Antibody variants against 6-carboxy-5,6,7,8-tetrahydropterin synthase

The surface this antibody covers is a patchwork of loops and helices, where charged side chains lie beside small hydrophobic patches. It belongs to our target, 6-carboxy-5,6,7,8-tetrahydropterin synthase from Gemmatimonadota.

The target sequence: MDERMVYTVSAQAHYDAAHFLRNYDGKCAQLHGHRYVVEVAVQSEELDESGIAFDFVDLKAHLRDLAGMLDHQNLNDLAPFREVETSAENQAAWFYRELKARLPEKLAGGLLYARVWETPTNWAQYGPAHAPLPASRTFPVD

The starting antibody Fv: VH: QITLKESGPTLVKPTQTLTLTCTVSGFSLTSHNVHWIRQPPGKALEWLGVIHHNGYKFYNAAFMSRLTITKDNSKNQVVLTMNNMDPVDTATYYCARLDSITGYFLYWGQGTLVTVSS VL: DIQMTQSPSSLSASVGDRVTITCKASQDIYKTLAWYQQKPGKAPKLLIYDATNRATGVPDRFSGSGYGTDFTFTISSLQPEDIATYFCQQQWLSPLTFGQGTKLEIK

A model of the two together, with the target as the first chain:
Amino acid sequence: MDERMVYTVSAQAHYDAAHFLRNYDGKCAQLHGHRYVVEVAVQSEELDESGIAFDFVDLKAHLRDLAGMLDHQNLNDLAPFREVETSAENQAAWFYRELKARLPEKLAGGLLYARVWETPTNWAQYGPAHAPLPASRTFPVD
Amino acid sequence: QITLKESGPTLVKPTQTLTLTCTVSGFSLTSHNVHWIRQPPGKALEWLGVIHHNGYKFYNAAFMSRLTITKDNSKNQVVLTMNNMDPVDTATYYCARLDSITGYFLYWGQGTLVTVSS
Amino acid sequence: DIQMTQSPSSLSASVGDRVTITCKASQDIYKTLAWYQQKPGKAPKLLIYDATNRATGVPDRFSGSGYGTDFTFTISSLQPEDIATYFCQQQWLSPLTFGQGTKLEIK
């Protein structure tokens, strides 16, 4: 039995955005809105001198900045979704890739997932296939 | 090799309808989107709209009332139709495609100058 | 719509000079800015994407910087073949919008 111990830090942010899916042609496709919640988690084997795996304030600041880019927007008009659908899956992939690019290299390798809740119970997630999922429940912001 | 080439009339009278064809090669219209962009002489480029791989269309609101973009996947053709042409619509018209890696306009047609005058 | 304002509208410089062109967006576009080179009668050529990254095959003398609303394009040592019009483009919000261009001439 291989027992490897790691620390995991997570953060959430929310954004209110409108969208429609382009696959529904014609008059029946309608603009609608959601309160989205995005969650990310970072894994590390080490702590810094203060006993912290990663400064939680910095992780949340990066995530809030990314969420703020989508907040109060029509997602269909934005760069991340110009060439792909505005689905929760594609939103999760965008958060993962953008956050990975912002994190320090030592922590970017520990990014486990980005998870986007479209409703309190419906979510989509993007991250490495072999990464363990945290034992956690749905966490709507409010 | 990825190429795009615009073709169609170079002179159009006011009130007439412009029809331009973009013929593409080196990629499939079922997997990539094609944009139309124009440049009035000596002025900034103006984005007109896009047709997606799945047929979805998104137009610049400034042109939406008179602009139509269609395609024929089997012929590798994307067609721009613009009604009620006016002398201010005189411009070089380009079709263009984003690069899949960077997401910016790497592939442009040569452009075709369309003059609108009586 | 996002307005893109370039400065200067025209510029004359000598071979070997450092050339700087600025572009200002009317609202936050984050990093989603491109710079293009356009020679007379030709289609635009992508030089810089995401504000700072050179496109494939673009010489090292071309560079870009900025984030948010204020962006700078630099040619570190001007070459004779760099005579062209240069312009920025924002790609954050549809409709995509372009700067009016900076015409660069060699003295």

Residues are numbered sequentially along each chain, without an antibody numbering scheme. Every structure and outcome here comes from computation, and no affinity is measured.

At the outset, the heavy chain meets target F20, R22, N23, R82 and E83. The light chain lies along target D77 to R82 and reaches M69, E98 and R102. Each trial modifies the running best, initially this starting design, and is compared with it.

1. We begin in CDR-L3 with light-chain W92F and L93T. The tryptophan rests against target M69, L78, A79 and P80 and shares a backbone hydrogen bond with A79, while the leucine touches target D77. The pair is predicted to be strongly deleterious. The variant cannot be placed reliably on the target, so there are no new contacts to read. Phenylalanine may be too small for the hydrophobic patch, although the threonine could also contribute.

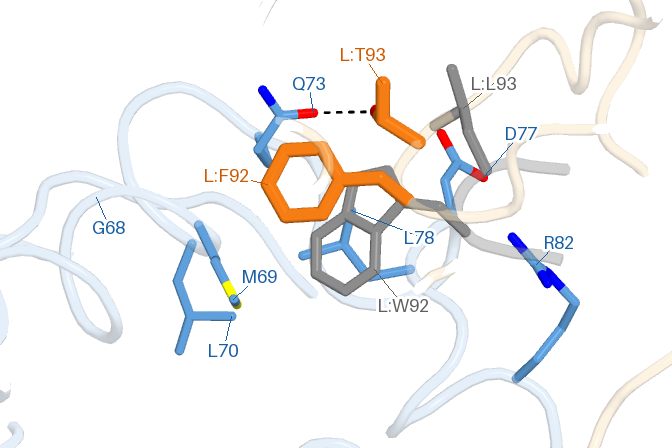
Light-chain W92F and L93T near target M69, D77 and L78, with old side chains gray, new ones orange and target residues blue. These views use one predicted model apiece and draw its polar contacts as dashes; the discussion ignores those that don't recur across predictions.

2. Next come heavy-chain H52Q and N54R in CDR-H2. The histidine leans on target R22 and hydrogen-bonds to the backbone of target R82, and the asparagine hydrogen-bonds to target N23. The result is predicted to be neutral, and the running best stays. Glutamine keeps the backbone bond but gives up R22, while arginine lies against N23 without bonding to it. This edge seems to accept more than one polar arrangement.

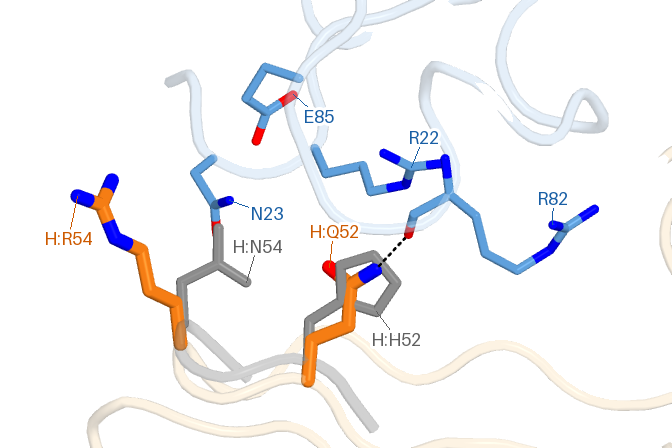
Heavy-chain H52Q and N54R with target R22, N23, R82 and E85.

3. Heavy-chain H52Y is paired with light-chain S94H. The histidine being replaced contacts target R22 and R82. The serine, in CDR-L3, bonds backbone to backbone with target D77 and also hydrogen-bonds to R82. This variant is expected to be a much weaker binder, and no dependable complex emerges. Both new rings are larger than what they replace, so crowding at either site is plausible.

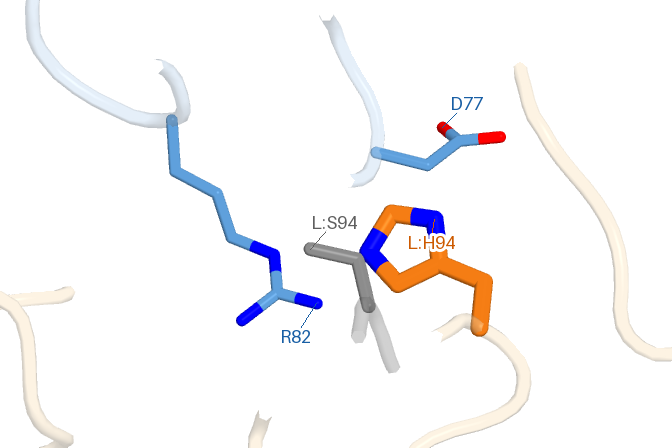
Light-chain S94H beside target D77 and R82.

4. Now take light-chain L93K and S94D, where the leucine touches target D77 and the serine bonds to target D77 and R82. The pair is predicted to be beneficial, and both replacements are carried forward. Lysine hydrogen-bonds to target Q73 and lies against target L78. Aspartate keeps the backbone bond and forms a salt bridge with R82. These gains apparently outweigh the like charge of nearby D77 and some heavy-chain losses: N33 packing and the H35 hydrogen bond at target E83, and the H52 bond to R82.

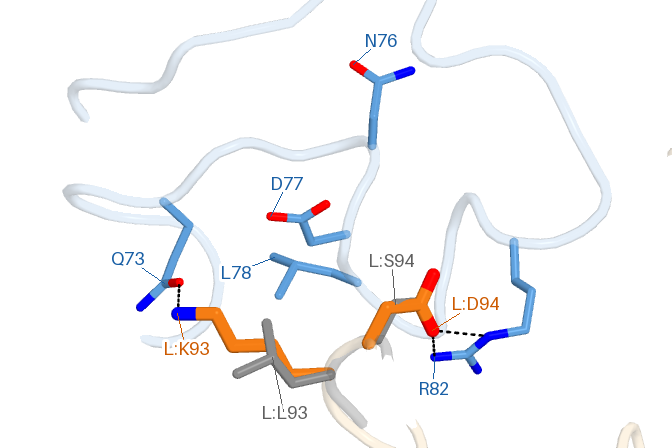
Light-chain L93K and S94D among target Q73, D77, L78 and R82.

5. Heavy-chain N33R, in CDR-H1, comes with light-chain D94W. The asparagine hydrogen-bonds to target E83, and the aspartate engages target D77 and R82. The combination is predicted to be severely damaging, leaving the antibody's position uncertain. Arginine might look suited to a glutamate, but tryptophan cannot form the salt bridge to R82 and may not fit. The two effects cannot be separated here.

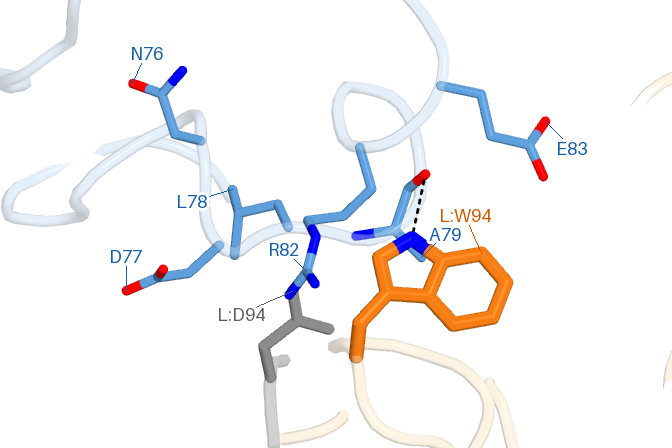
Light-chain D94W with target N76, D77 and R82.

6. Consider heavy-chain Y56W in CDR-H2 and light-chain L96A in CDR-L3. The tyrosine sits against target F20 and R22, while the leucine only grazes target R82. This is computed to be unfavorable. Tryptophan retains F20 alone, and alanine makes no lasting contact. Heavy-chain H52 also leaves R22, and light-chain Y67 loses its hydrogen bond to target R102. Reduced packing around R22 is a likely part of the cost.

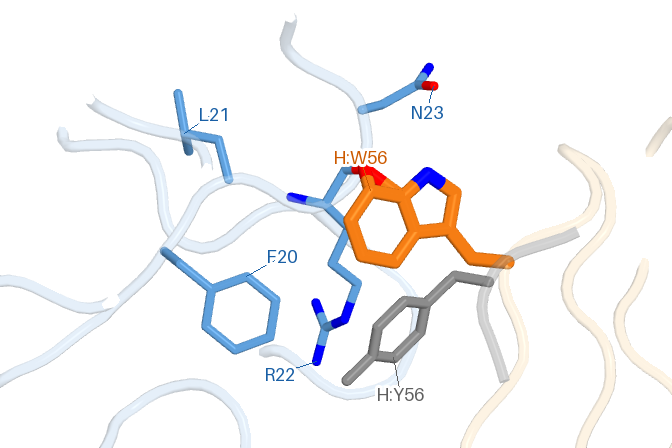
Heavy-chain Y56W beside target F20, L21, R22 and N23.

7. Heavy-chain G55D in CDR-H2 and G103E in CDR-H3 replace glycines that have no consistent contact with the target. The change is predicted to be advantageous, and both join the running best. The aspartate still makes no steady contact, while the glutamate packs against target E83, which loses its hydrogen bond from heavy-chain N33. Bringing two acids together is hardly an obvious gain, and the contacts do not explain this result.

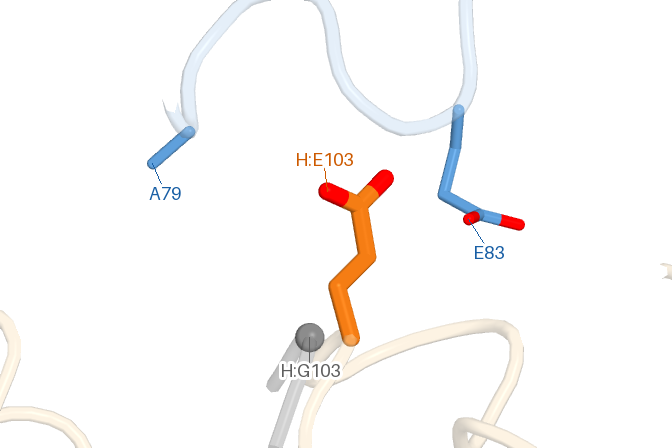
Heavy-chain G103E with target A79 and E83.

8. Here we have heavy-chain L106A and light-chain D94S. The leucine, in CDR-H3, has no regular target partner, whereas the aspartate contacts target D77 and pairs with target R82. The variant is expected to be a weaker binder. Serine preserves the backbone bond to D77 but offers R82 only a hydrogen bond, and heavy-chain N33 regains target E83. Losing the charge pair probably matters, though the leucine might also support its own loop.

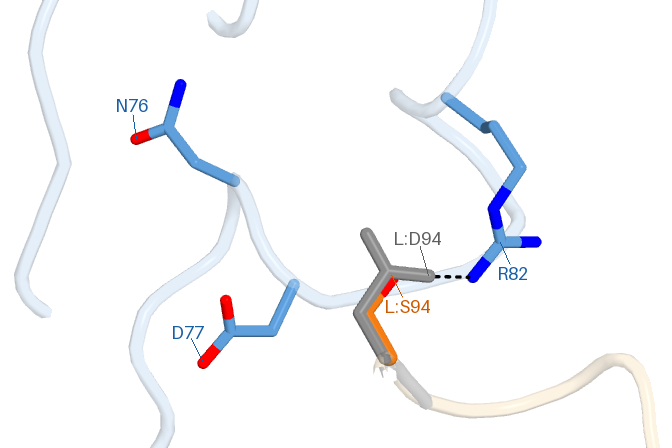
Light-chain D94S near target N76, D77 and R82.

9. Two aromatic positions change with heavy-chain F58W in CDR-H2 and light-chain Y30V in CDR-L1. The phenylalanine brushes target D77, and the tyrosine lies against M69 on a target helix. The pair is computed to be highly unfavorable and yields no trustworthy binding geometry. Valine may be too short to cover the methionine, or tryptophan too bulky beside D77.

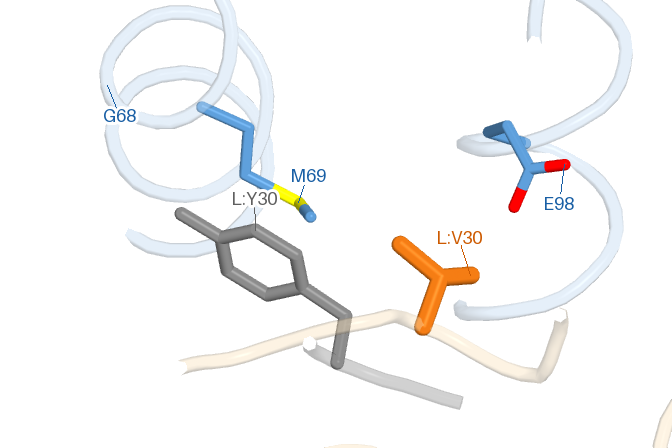
Light-chain Y30V with target G68, M69 and E98.

10. Heavy-chain L98V, in CDR-H3, accompanies light-chain L96I. The heavy-chain leucine packs against target R82 and E83, while the light-chain one just reaches R82. These replacements are predicted to be deleterious. Valine holds only E83, and isoleucine now rests on R82. Elsewhere, heavy-chain N33 and N54 and light-chain K31 gain contacts with target E83, N23 and E98, respectively. Those additions do not compensate, which suggests that leucine's reach or shape matters at one or both sites.

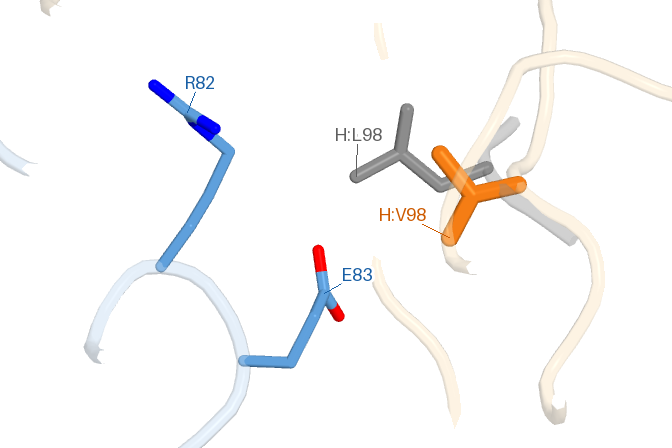
Heavy-chain L98V beside target R82 and E83.

11. Back in CDR-L3, we try light-chain W92F and D94T. The tryptophan covers target M69 and L78 to P80, and the aspartate links target D77 and R82. The outcome is predicted to be very damaging, with no arrangement certain enough to inspect. A smaller ring and an uncharged, branched side chain could undermine the loop's packing and its charge pairing together.

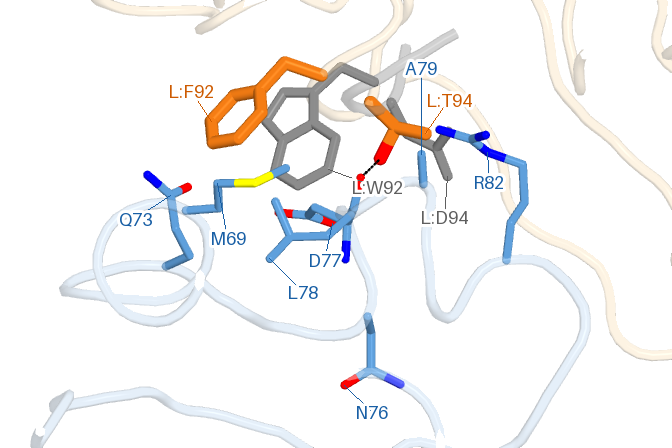
Light-chain W92F and D94T among target M69, D77, L78, A79 and R82.

12. Heavy-chain E103L is combined with light-chain W92Y. The glutamate touches target E83, and the tryptophan spans target M69, L78, A79 and P80. This design is expected to be a far weaker binder, and its placement on the target is unresolved. Tyrosine, like phenylalanine, may lack the breadth of tryptophan's fused rings, though a cost from the leucine cannot be excluded.

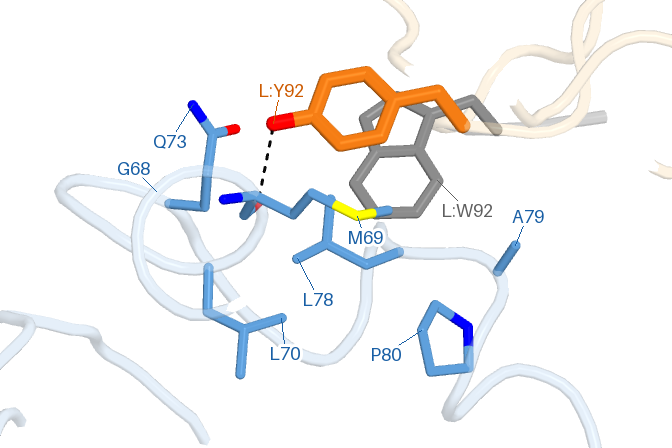
Light-chain W92Y with target M69, L78, A79 and P80.

13. Heavy-chain F58K and light-chain T32Y, the latter in CDR-L1, replace residues that only skim target D77 and A79, respectively. The pair is computed to be favorable and enters the running best. Lysine forms a salt bridge with D77 and a hydrogen bond to the backbone of target N76, while tyrosine settles against A79. Heavy-chain N33 also recovers its bond to target E83, and light-chain K31 its salt bridge to target E98. Complementary charge, fuller packing or both could explain the gain.

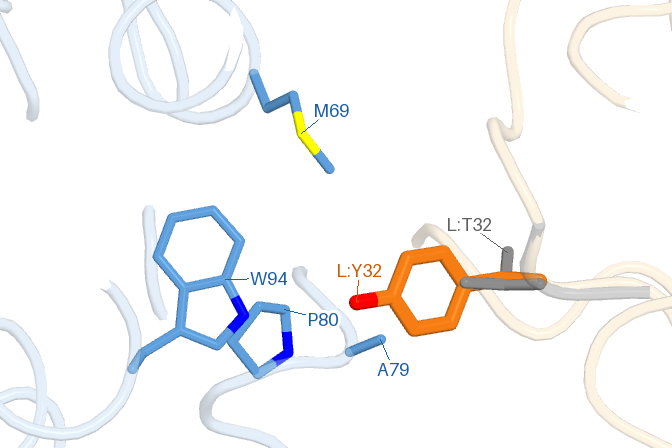
Light-chain T32Y near target M69, A79, P80 and W94.

14. Light-chain K93L and D94S restore the starting residues. The lysine contacts target Q73 and L78, and the aspartate target D77 and R82. The reversal is predicted to be deleterious. Leucine shifts to D77, and serine keeps D77 but trades the R82 salt bridge for a hydrogen bond. Heavy-chain K58 also loses its bond to target N76. As in trial 4, the charged pair appears to suit this stretch better.

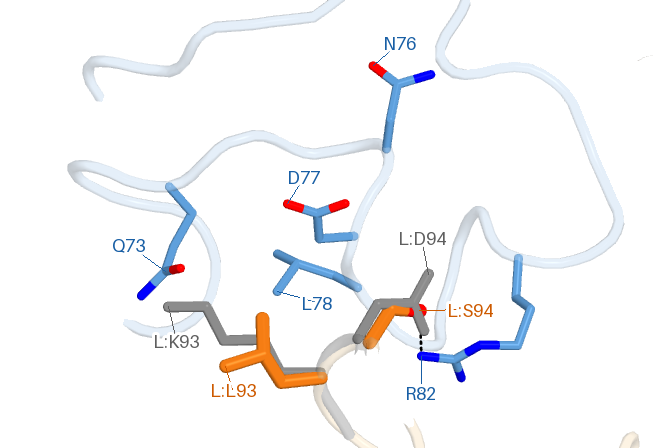
Light-chain K93L and D94S with target Q73, D77, L78 and R82.

15. Light-chain Y32L and L96Y swap residue types between two loops. The tyrosine rests on target A79, and the leucine has only a glancing contact with target R82. The exchange is computed to be unfavorable. The new leucine scarcely reaches A79, while the new tyrosine both packs against and hydrogen-bonds to R82. However, heavy-chain L98 loses target R82 and E83, and heavy-chain H52 loses target R22. The ring may win its contacts by displacing its neighbours.

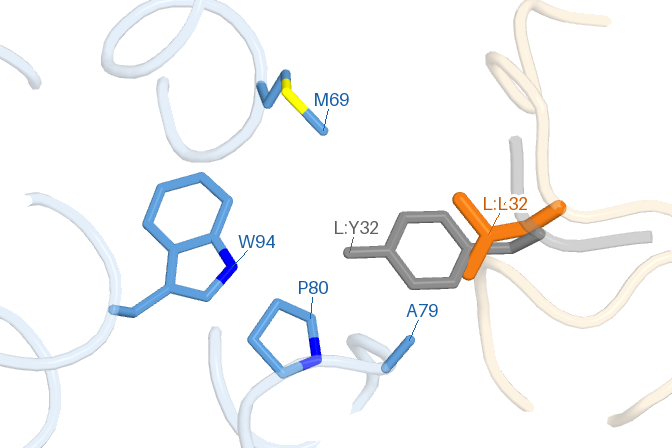
Light-chain Y32L beside target M69, A79, P80 and W94.

The best design overall is the one from trial 13, which is predicted to be a much stronger binder than the start. It carries heavy-chain G55D, F58K and G103E, and light-chain T32Y, L93K and S94D.

Its sequence: VH: QITLKESGPTLVKPTQTLTLTCTVSGFSLTSHNVHWIRQPPGKALEWLGVIHHNDYKKYNAAFMSRLTITKDNSKNQVVLTMNNMDPVDTATYYCARLDSITEYFLYWGQGTLVTVSS VL: DIQMTQSPSSLSASVGDRVTITCKASQDIYKYLAWYQQKPGKAPKLLIYDATNRATGVPDRFSGSGYGTDFTFTISSLQPEDIATYFCQQQWKDPLTFGQGTKLEIK

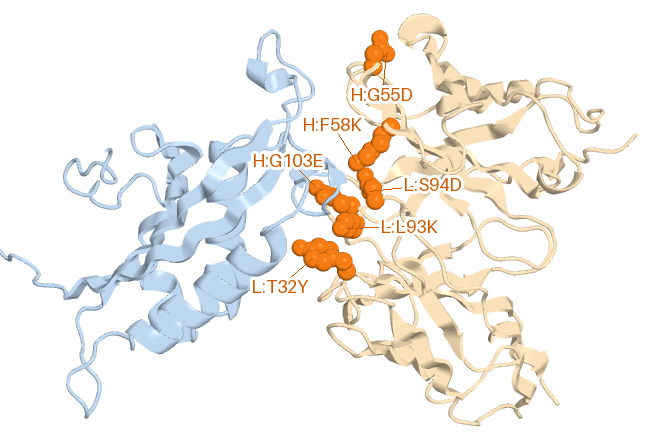
The whole final complex, with the target pale blue, the binder pale orange and side chains that differ from the start as orange spheres.

So what does this target want? Replacements come in pairs throughout, so preferences at single positions remain inferences. The predictions favor an interface built around CDR-L3. That means tryptophan at light-chain 92 over target M69, L78, A79 and P80, lysine at light-chain 93 reaching target Q73, and aspartate at light-chain 94 pairing with target R82. Backbone hydrogen bonds tie this loop to target D77, A79 and R82.

Around that core, they favor tyrosines at light-chain 30 and 32 against target M69 and A79, and a positive charge at heavy-chain 58 facing target D77. They also favor keeping heavy-chain Y56 on target F20 and R22, and heavy-chain L98 on target R82 and E83. Acids at heavy-chain 55 and 103 are favored together for unclear reasons, while heavy-chain 52 and 54 tolerate the polar pair tried.

The predictions argue against a smaller ring at light-chain 92, a bulky or uncharged residue at light-chain 94, and shorter side chains at light-chain 30 and 32 or heavy-chain 98. They give no reason to replace light-chain L96, since added contact with target R82 there comes in variants that lose established packing nearby.